The target was a DNA transformation protein from Gammaproteobacteria.

Target sequence: MSANQFANSLHDVFSTFGPIHLKRMFGGHGVFSQGKMFALVVSDQLYIKVDAGMKQALEERGYSPFTYVRQGKTIALSYMEAPEEIYDDPDDACDWARQAYAAALAGK

Starting nanobody sequence: QLQLVESGGGLVQAGGSMRLSCAASGTISGYIMGWHRQAPGKQRELVAKISSRGTKYDDSVKGRFTISRDNTKNTVYLQMNSLKVEDTAVYYCAAFPRKPTGITYWGQGTQVTVSS

Predicted structure:
């Protein structure tokens, strides 16, 4: 699946959550709802915005933060690999997206 | 409230095998089930998990450990083969919710000690 095909499939993944908008950025796509970025896609991997509690919960399940290299240093953003249930069930995707959106609004 | 009770731990020689069991007090079919371990002085780490999408293993145990579940018995298993001294740890069963606001349930742990 091409990078654009994966990103465009997110309209279906988040169909219960609501309309999303994709914007090219960071060598991939930002995923927006109502003007706020709550997720991002790089290299066919979806990452969702997280607060501290969500981050801990996902780390315990074996998921990793989004990282990139800047000036020889690895930087981790407050985005975590999307949990697998997002792809299986639009209701689960909606629940996670709502929490990611809330985390994005809080600036965390 | 889901309760998880591990059993089957103990002392085993390196190269040996051991099977851990995790009995749940209720239905586990809606959970992502996992085994974690914590060696002395280390952080608890995911060893294996099982969900509707299949199984996933830490690289250090691939090919040696197998996670399985029996939803009719509300039981999860960890078959551990070719055990090494570095596998020595307390092993915990976990039930992870599929919802971001759900509660993770942990067992109290079972000690596995691998002697050389």
């Amino acid at each position: 699946m091409s990078a654009n095909q994966f990103a465009n499939s997110l309209h279906d993944v988040f169909s219960t959550f609501g309309p999303i908008h994709l914007k090219r950025m960071f060598g991939g796509h930002g995923v927006f709802s109502q003007g706020k970025m709550f997720a991002l896609v790089v290299s066919d991997q979806l990452y969702i915005k997280v607060d501290a509690g969500m981050k801990q919960a996902l780390e315990e399940r074996g998921y990793s933060p989004f990282t990139y290299v800047r000036q020889g240093k690895t930087i981790a953003l407050s985005y975590m690999e999307a949990p697998e249930e997002i792809y299986d069930d639009p209701d689960d995707a909606c629940d996670w997206a709502r929490q990611a959106y809330a985390a994005a609004l809080a600036g965390k | 409230q889901l309760q998880l009770v591990e059993s089957g731990g103990g002392l085993v020689q390196a190269g040996g095998s051991m099977r851990l069991s995790c009995a749940a007090s209720g239905t586990i079919s809606g959970y992502i089930m996992g085994w974690h371990r914590q060696a002395p002085g280390k952080q608890r780490e995911l060893v294996a998990k099982i969900s509707s999408r299949g199984t996933k293993y830490d690289d250090s145990v691939k090919g040696r450990f197998t996670i399985s579940r029996d939803n009719t018995k509300n039981t999860v298993y960890l078959q551990m083969n070719s055990l090494k001294v570095e596998d020595t740890a307390v092993y915990y069963c976990a039930a992870f919710p599929r919802k971001p606001t759900g509660i993770t349930y942990w067992g109290q742990g079972t000690q596995v000690t691998v002697s050389s």

All structures and binding effects were computed rather than measured.

The first trial, R98N, was a predicted setback. In the binder's CDR3 loop, Arg98 had formed salt bridges with target Asp88 and Asp92 and a backbone hydrogen bond to target Trp96. Asn98 kept only the packing against target Glu85, which suggested that a short, neutral side chain filled this site poorly. The starting design remained the current lead.

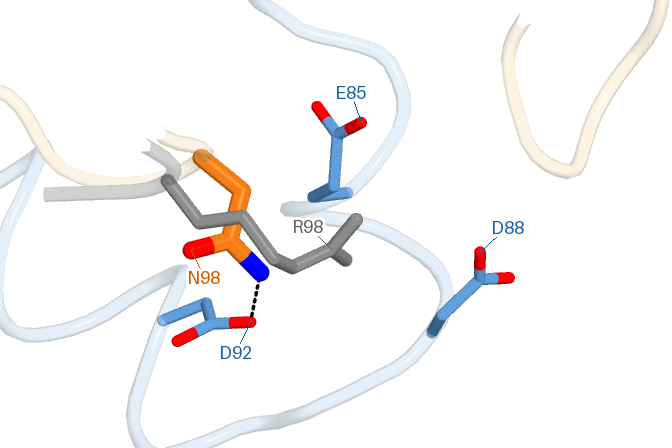
R98N beside target Glu85, Asp88 and Asp92, with the old side chain gray, the new one orange and target residues blue. Each close-up shows one of several predicted models, with close polar atoms joined by dashes; the text follows the consensus of the predictions, so the two can differ.

Were the binder to take on I32V+R53K, the second trial predicted, it would lose some affinity. In CDR1, Val32 only grazed the target, as Ile32 had. In CDR2, Lys53 preserved the salt bridge to target Asp88 but no longer packed against that residue. Charge alone may have been insufficient, although neither mutation was tested separately.

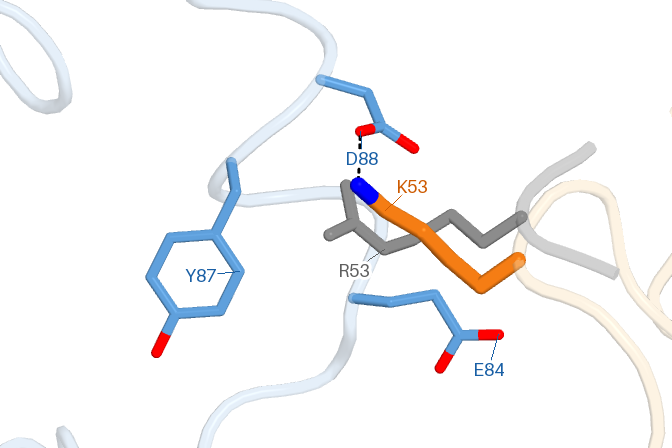
R53K with target Glu84, Tyr87 and Asp88.

In the third trial, the F96Y+R98Y variant's modelled binding fell far short of the current lead's. In CDR3, Phe96 had rested against target Glu60 and Arg61; Tyr96 stayed against Arg61 but met Glu60 through a hydrogen bond to its backbone. Binder Tyr98 lacked arginine's salt bridges, and neighbouring Lys99 stopped packing against target Asp95. Either mutation could have been responsible.

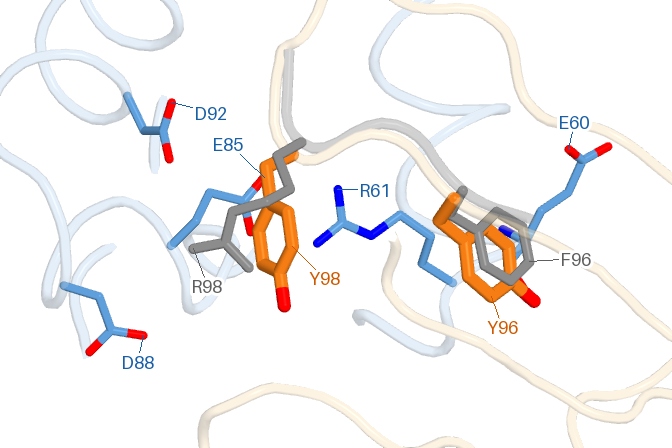
F96Y+R98Y with target Glu60, Arg61, Glu85, Asp88 and Asp92.

According to the model, K49E+F96W probably lowered affinity. In CDR2, Glu49 replaced lysine's hydrogen bond to the backbone of target Arg61 with a salt bridge to that residue, while the binder's larger Trp96 also reached target Ala57. However, hydrogen bonds from binder Ser51 to target Glu84 and from the binder's Pro97 backbone to Arg61 disappeared. The new contacts apparently did not repay these losses.

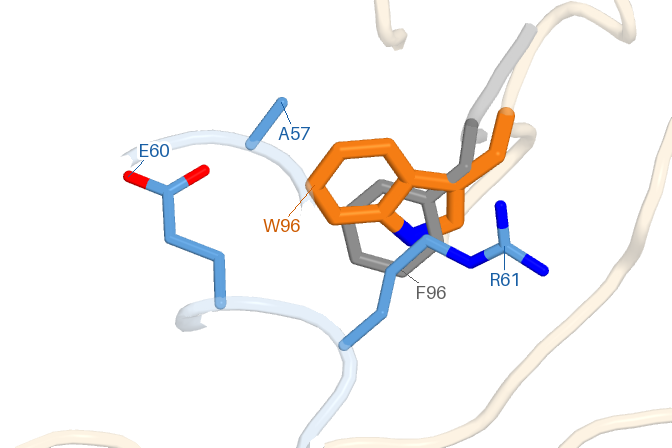
F96W with target Ala57, Glu60 and Arg61.

The fifth trial, S52K+F96Q, greatly weakened predicted affinity. Ser52 in CDR2 had only brushed target Asp88, whereas binder Phe96 had lain against target Glu60 and Arg61. The variant could not be placed reliably, so its contacts were unknown. Glutamine may have been a poor substitute for a ring that could cover the carbon portions of those charged side chains.

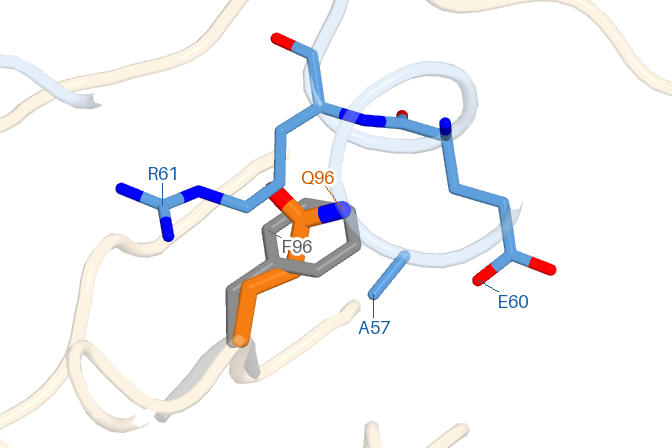
F96Q with target Ala57, Glu60 and Arg61.

The F96R+T101Q variant was built from the current lead and was predicted to be much the weaker binder. It replaced the same ring along with Thr101, the CDR3 contact with target Gln99, and yielded no dependable binding geometry. An arginine near target Arg61 might have been repelled, but its effect could not be separated from that of T101Q.

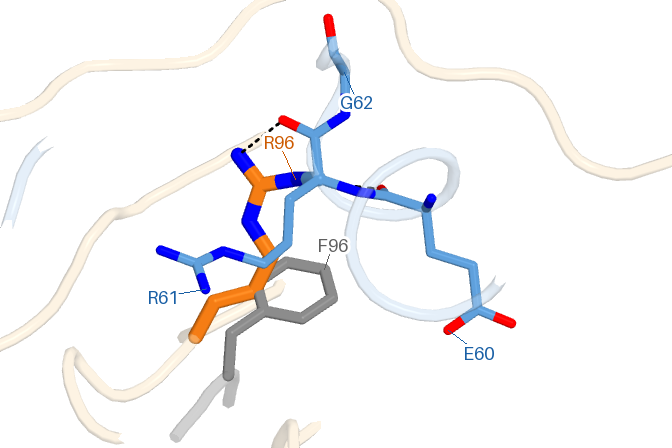
F96R with target Glu60, Arg61 and Gly62.

The seventh trial, K49W+R53Q, amounted to a large predicted setback. It removed binder Lys49, which donated a hydrogen bond to the target's Arg61 backbone, and binder Arg53, which paired with target Asp88. The variant's position on the target was uncertain. Losing two positive charges against a largely acidic surface was one plausible cause, and tryptophan's bulk was another.

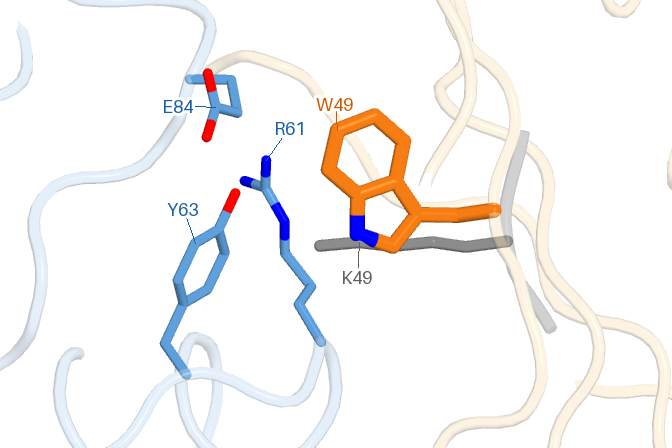
K49W with target Arg61, Tyr63 and Glu84.

Were the binder to carry I32K, the expected result would be a large loss of binding. Ile32 had made only glancing contact with target Arg61 and Glu85. Lys32 packed against target Glu84 and Glu85 but brought its positive charge close to Arg61, while binder Arg98 lost its Glu85 packing and Asp88 salt bridge. Repulsion and disruption of neighbouring contacts probably outweighed the added packing.

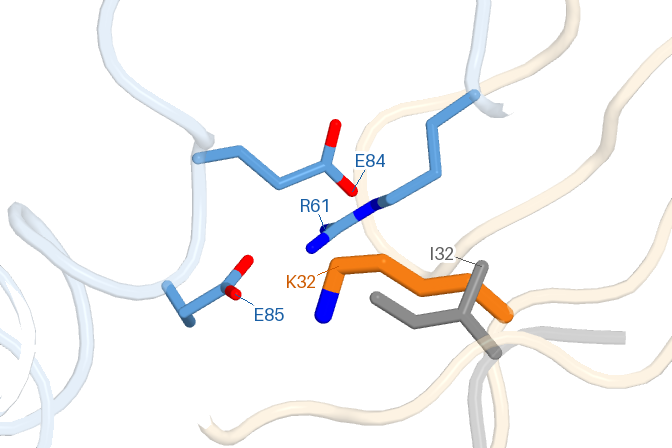
I32K with target Arg61, Glu84 and Glu85.

In the ninth trial, the S52Q+R98Y variant outperformed the current lead in predicted binding, and both mutations were carried forward. Binder Gln52 made no lasting target contact, where serine had brushed Asp88. Binder Tyr98 gave up the salt bridges but retained the packing against target Glu85 and the backbone hydrogen bond to target Trp96.

These contacts did not explain the gain. Since R98Y had also appeared in the third trial, F96Y may have been harmful there, S52Q helpful here, or both.

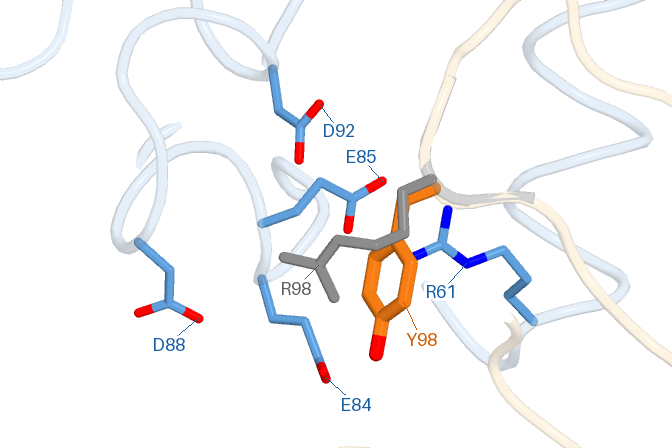
R98Y with target Arg61, Glu84, Glu85, Asp88 and Asp92.

Per the model, P100L probably lowered affinity sharply. Pro100 in CDR3 had nestled against target Asp95, Trp96 and Gln99. Leucine exchanged the Asp95 contact for one with target Met54, and a salt bridge appeared between binder Lys56 and target Glu81. Proline's compact ring, which restricts the backbone, may have held the loop in a shape that mattered more than these additions.

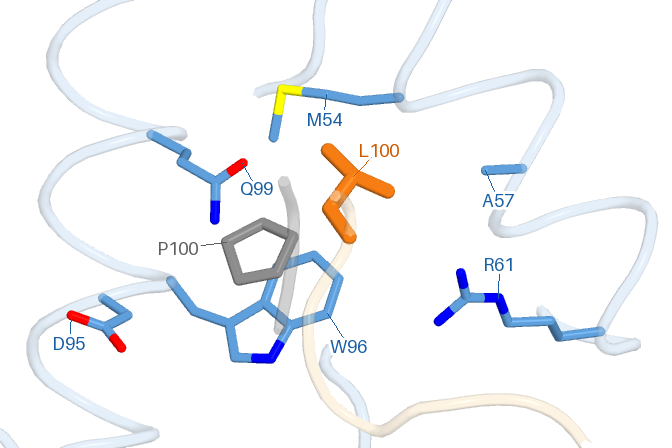
P100L with target Met54, Ala57, Arg61, Asp95, Trp96 and Gln99.

The eleventh trial, K49W+R53F, severely weakened computed affinity. Neither new side chain was charged, and the lysine that had bonded to target Arg61 was gone, along with the arginine that had paired with target Asp88. No trustworthy arrangement of the complex emerged. A second large loss involving K49W cast suspicion on that mutation without isolating it.

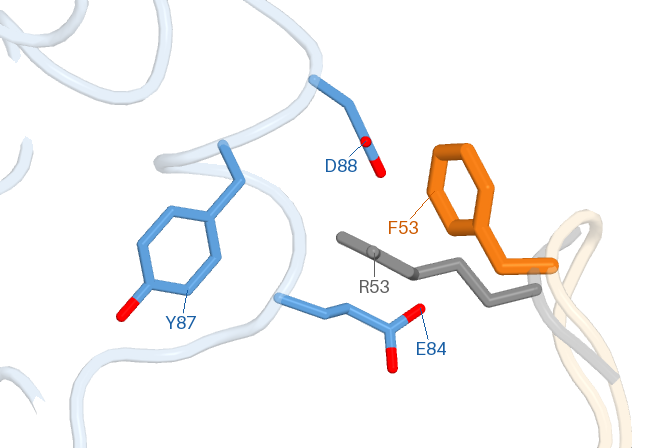
R53F, with the variant laid onto the earlier design's pose, beside target Glu84, Tyr87 and Asp88.

The R53Y variant, built from the current lead, was predicted to be the stronger binder and took its place. Tyr53 kept arginine's packing against target Glu84 and Asp88, added Glu85, and replaced the Asp88 salt bridge with a hydrogen bond. A broad ring tipped with a hydroxyl seemed to suit this acidic patch better than a flexible positive side chain.

Changes elsewhere may also have contributed. Binder Ile32 settled against target Arg61 and binder Lys49 gained a hydrogen bond to target Tyr63, although binder Ser51 lost its bond to Glu84.

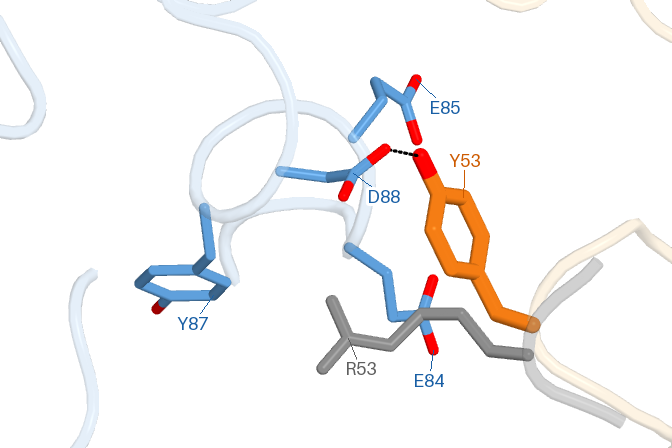
R53Y with target Glu84, Glu85, Tyr87 and Asp88.

The thirteenth trial, Y98S, was a major predicted setback. Binder Ser98 retained tyrosine's contacts with target Glu85 and Trp96 and even added a hydrogen bond to target Asp92. Yet binder Tyr53 lost its hydrogen bond to target Asp88, and framework Trp106 lost its packing against target Glu60. The bulk of Tyr98 may therefore have supported the fit of the wider interface.

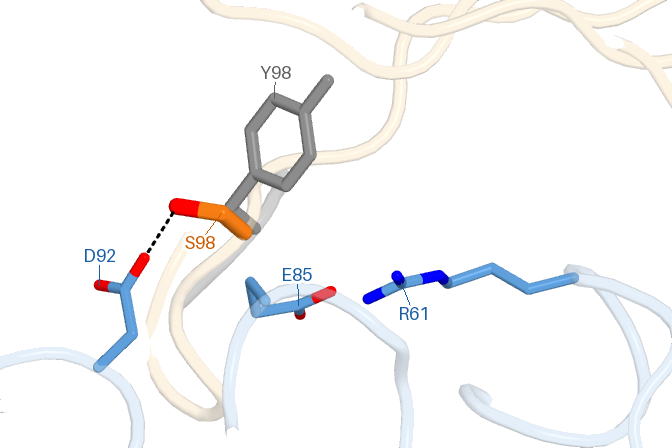
Y98S with target Arg61, Glu85 and Asp92.

Were the binder to adopt Y53R+P100W, the predicted result would be a steep loss of binding. The pair undid the favourable tyrosine substitution in CDR2 and put a bulky residue where proline had fitted against target Asp95, Trp96 and Gln99. The modelled complex was too uncertain to reveal new contacts, but the earlier single mutations suggested a cost at both positions.

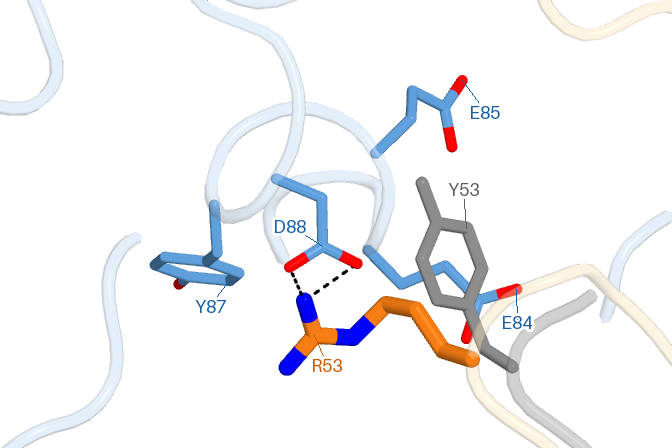
Y53R with target Glu84, Glu85, Tyr87 and Asp88.

The P100S variant underperformed the current lead by a wide margin in computed binding. Binder Ser100 still touched target Trp96 and Gln99, but traded proline's packing against target Asp95 for a hydrogen bond to its backbone. Because both polar serine and nonpolar leucine had fared badly, proline's shape and rigidity were the likelier requirements.

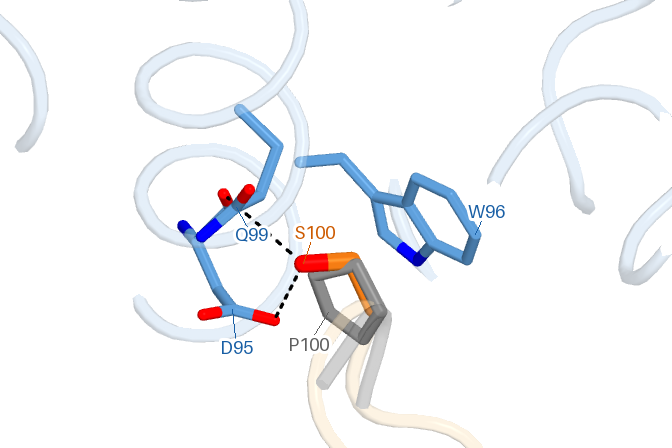
P100S with target Asp95, Trp96 and Gln99.

By the model's estimate, K49D+Y53K probably reduced affinity greatly. Binder Lys49 had hydrogen-bonded to target Arg61 and Tyr63, while binder Tyr53 had covered target Glu84, Glu85 and Asp88. No reliable placement was found for the variant. Aspartate could not donate lysine's hydrogen bonds and lysine lacked tyrosine's flat surface, so either mutation may have contributed.

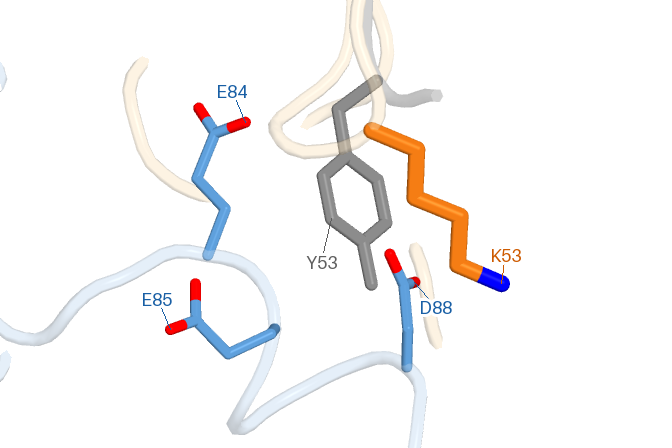
Y53K with target Glu84, Glu85 and Asp88.

The best design overall carried S52Q+R53Y+R98Y. It was predicted to bind far better than the starting nanobody, and its interface was modelled with confidence.

Final sequence: QLQLVESGGGLVQAGGSMRLSCAASGTISGYIMGWHRQAPGKQRELVAKISQYGTKYDDSVKGRFTISRDNTKNTVYLQMNSLKVEDTAVYYCAAFPYKPTGITYWGQGTQVTVSS

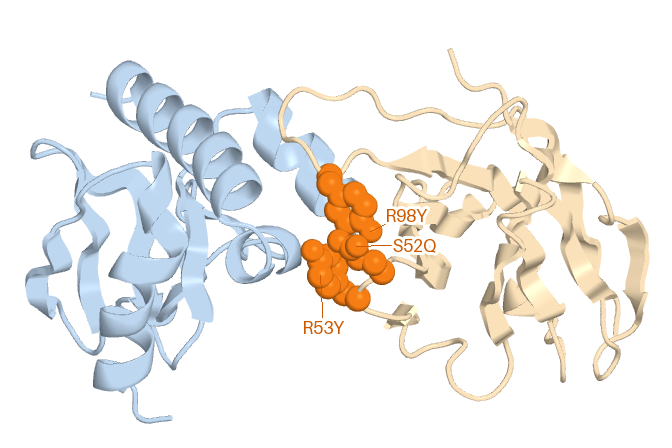
The whole final complex, with the target pale blue, the binder pale orange and the side chains changed by S52Q+R53Y+R98Y as orange spheres.

Taken together, the predictions favoured aromatic packing and well-placed hydrogen bonds on this largely acidic target. Around target Glu84, Glu85 and Asp88, they preferred tyrosine at binder position 53 and a large residue at 98, where tyrosine far surpassed serine. Gln52 accompanied Tyr98, but its own contribution remained unresolved.

Along target Glu60 to Tyr63, the favoured binder kept Lys49 as a hydrogen bond donor, Phe96 as a packing ring and an uncharged Ile32, supported by His36, Lys56 and Trp106. Against the target helix bearing Asp92 to Gln99, it kept Lys99 for salt bridges, with Pro100 and Thr101 for close packing.

The predictions argued against lysine at binder position 32, a small residue at 98 and replacement of Pro100. Every variant that altered Lys49 or Phe96 also fared worse, although each carried a second mutation. An extra salt bridge or hydrogen bond was no assurance of better predicted binding when it disturbed the surrounding fit.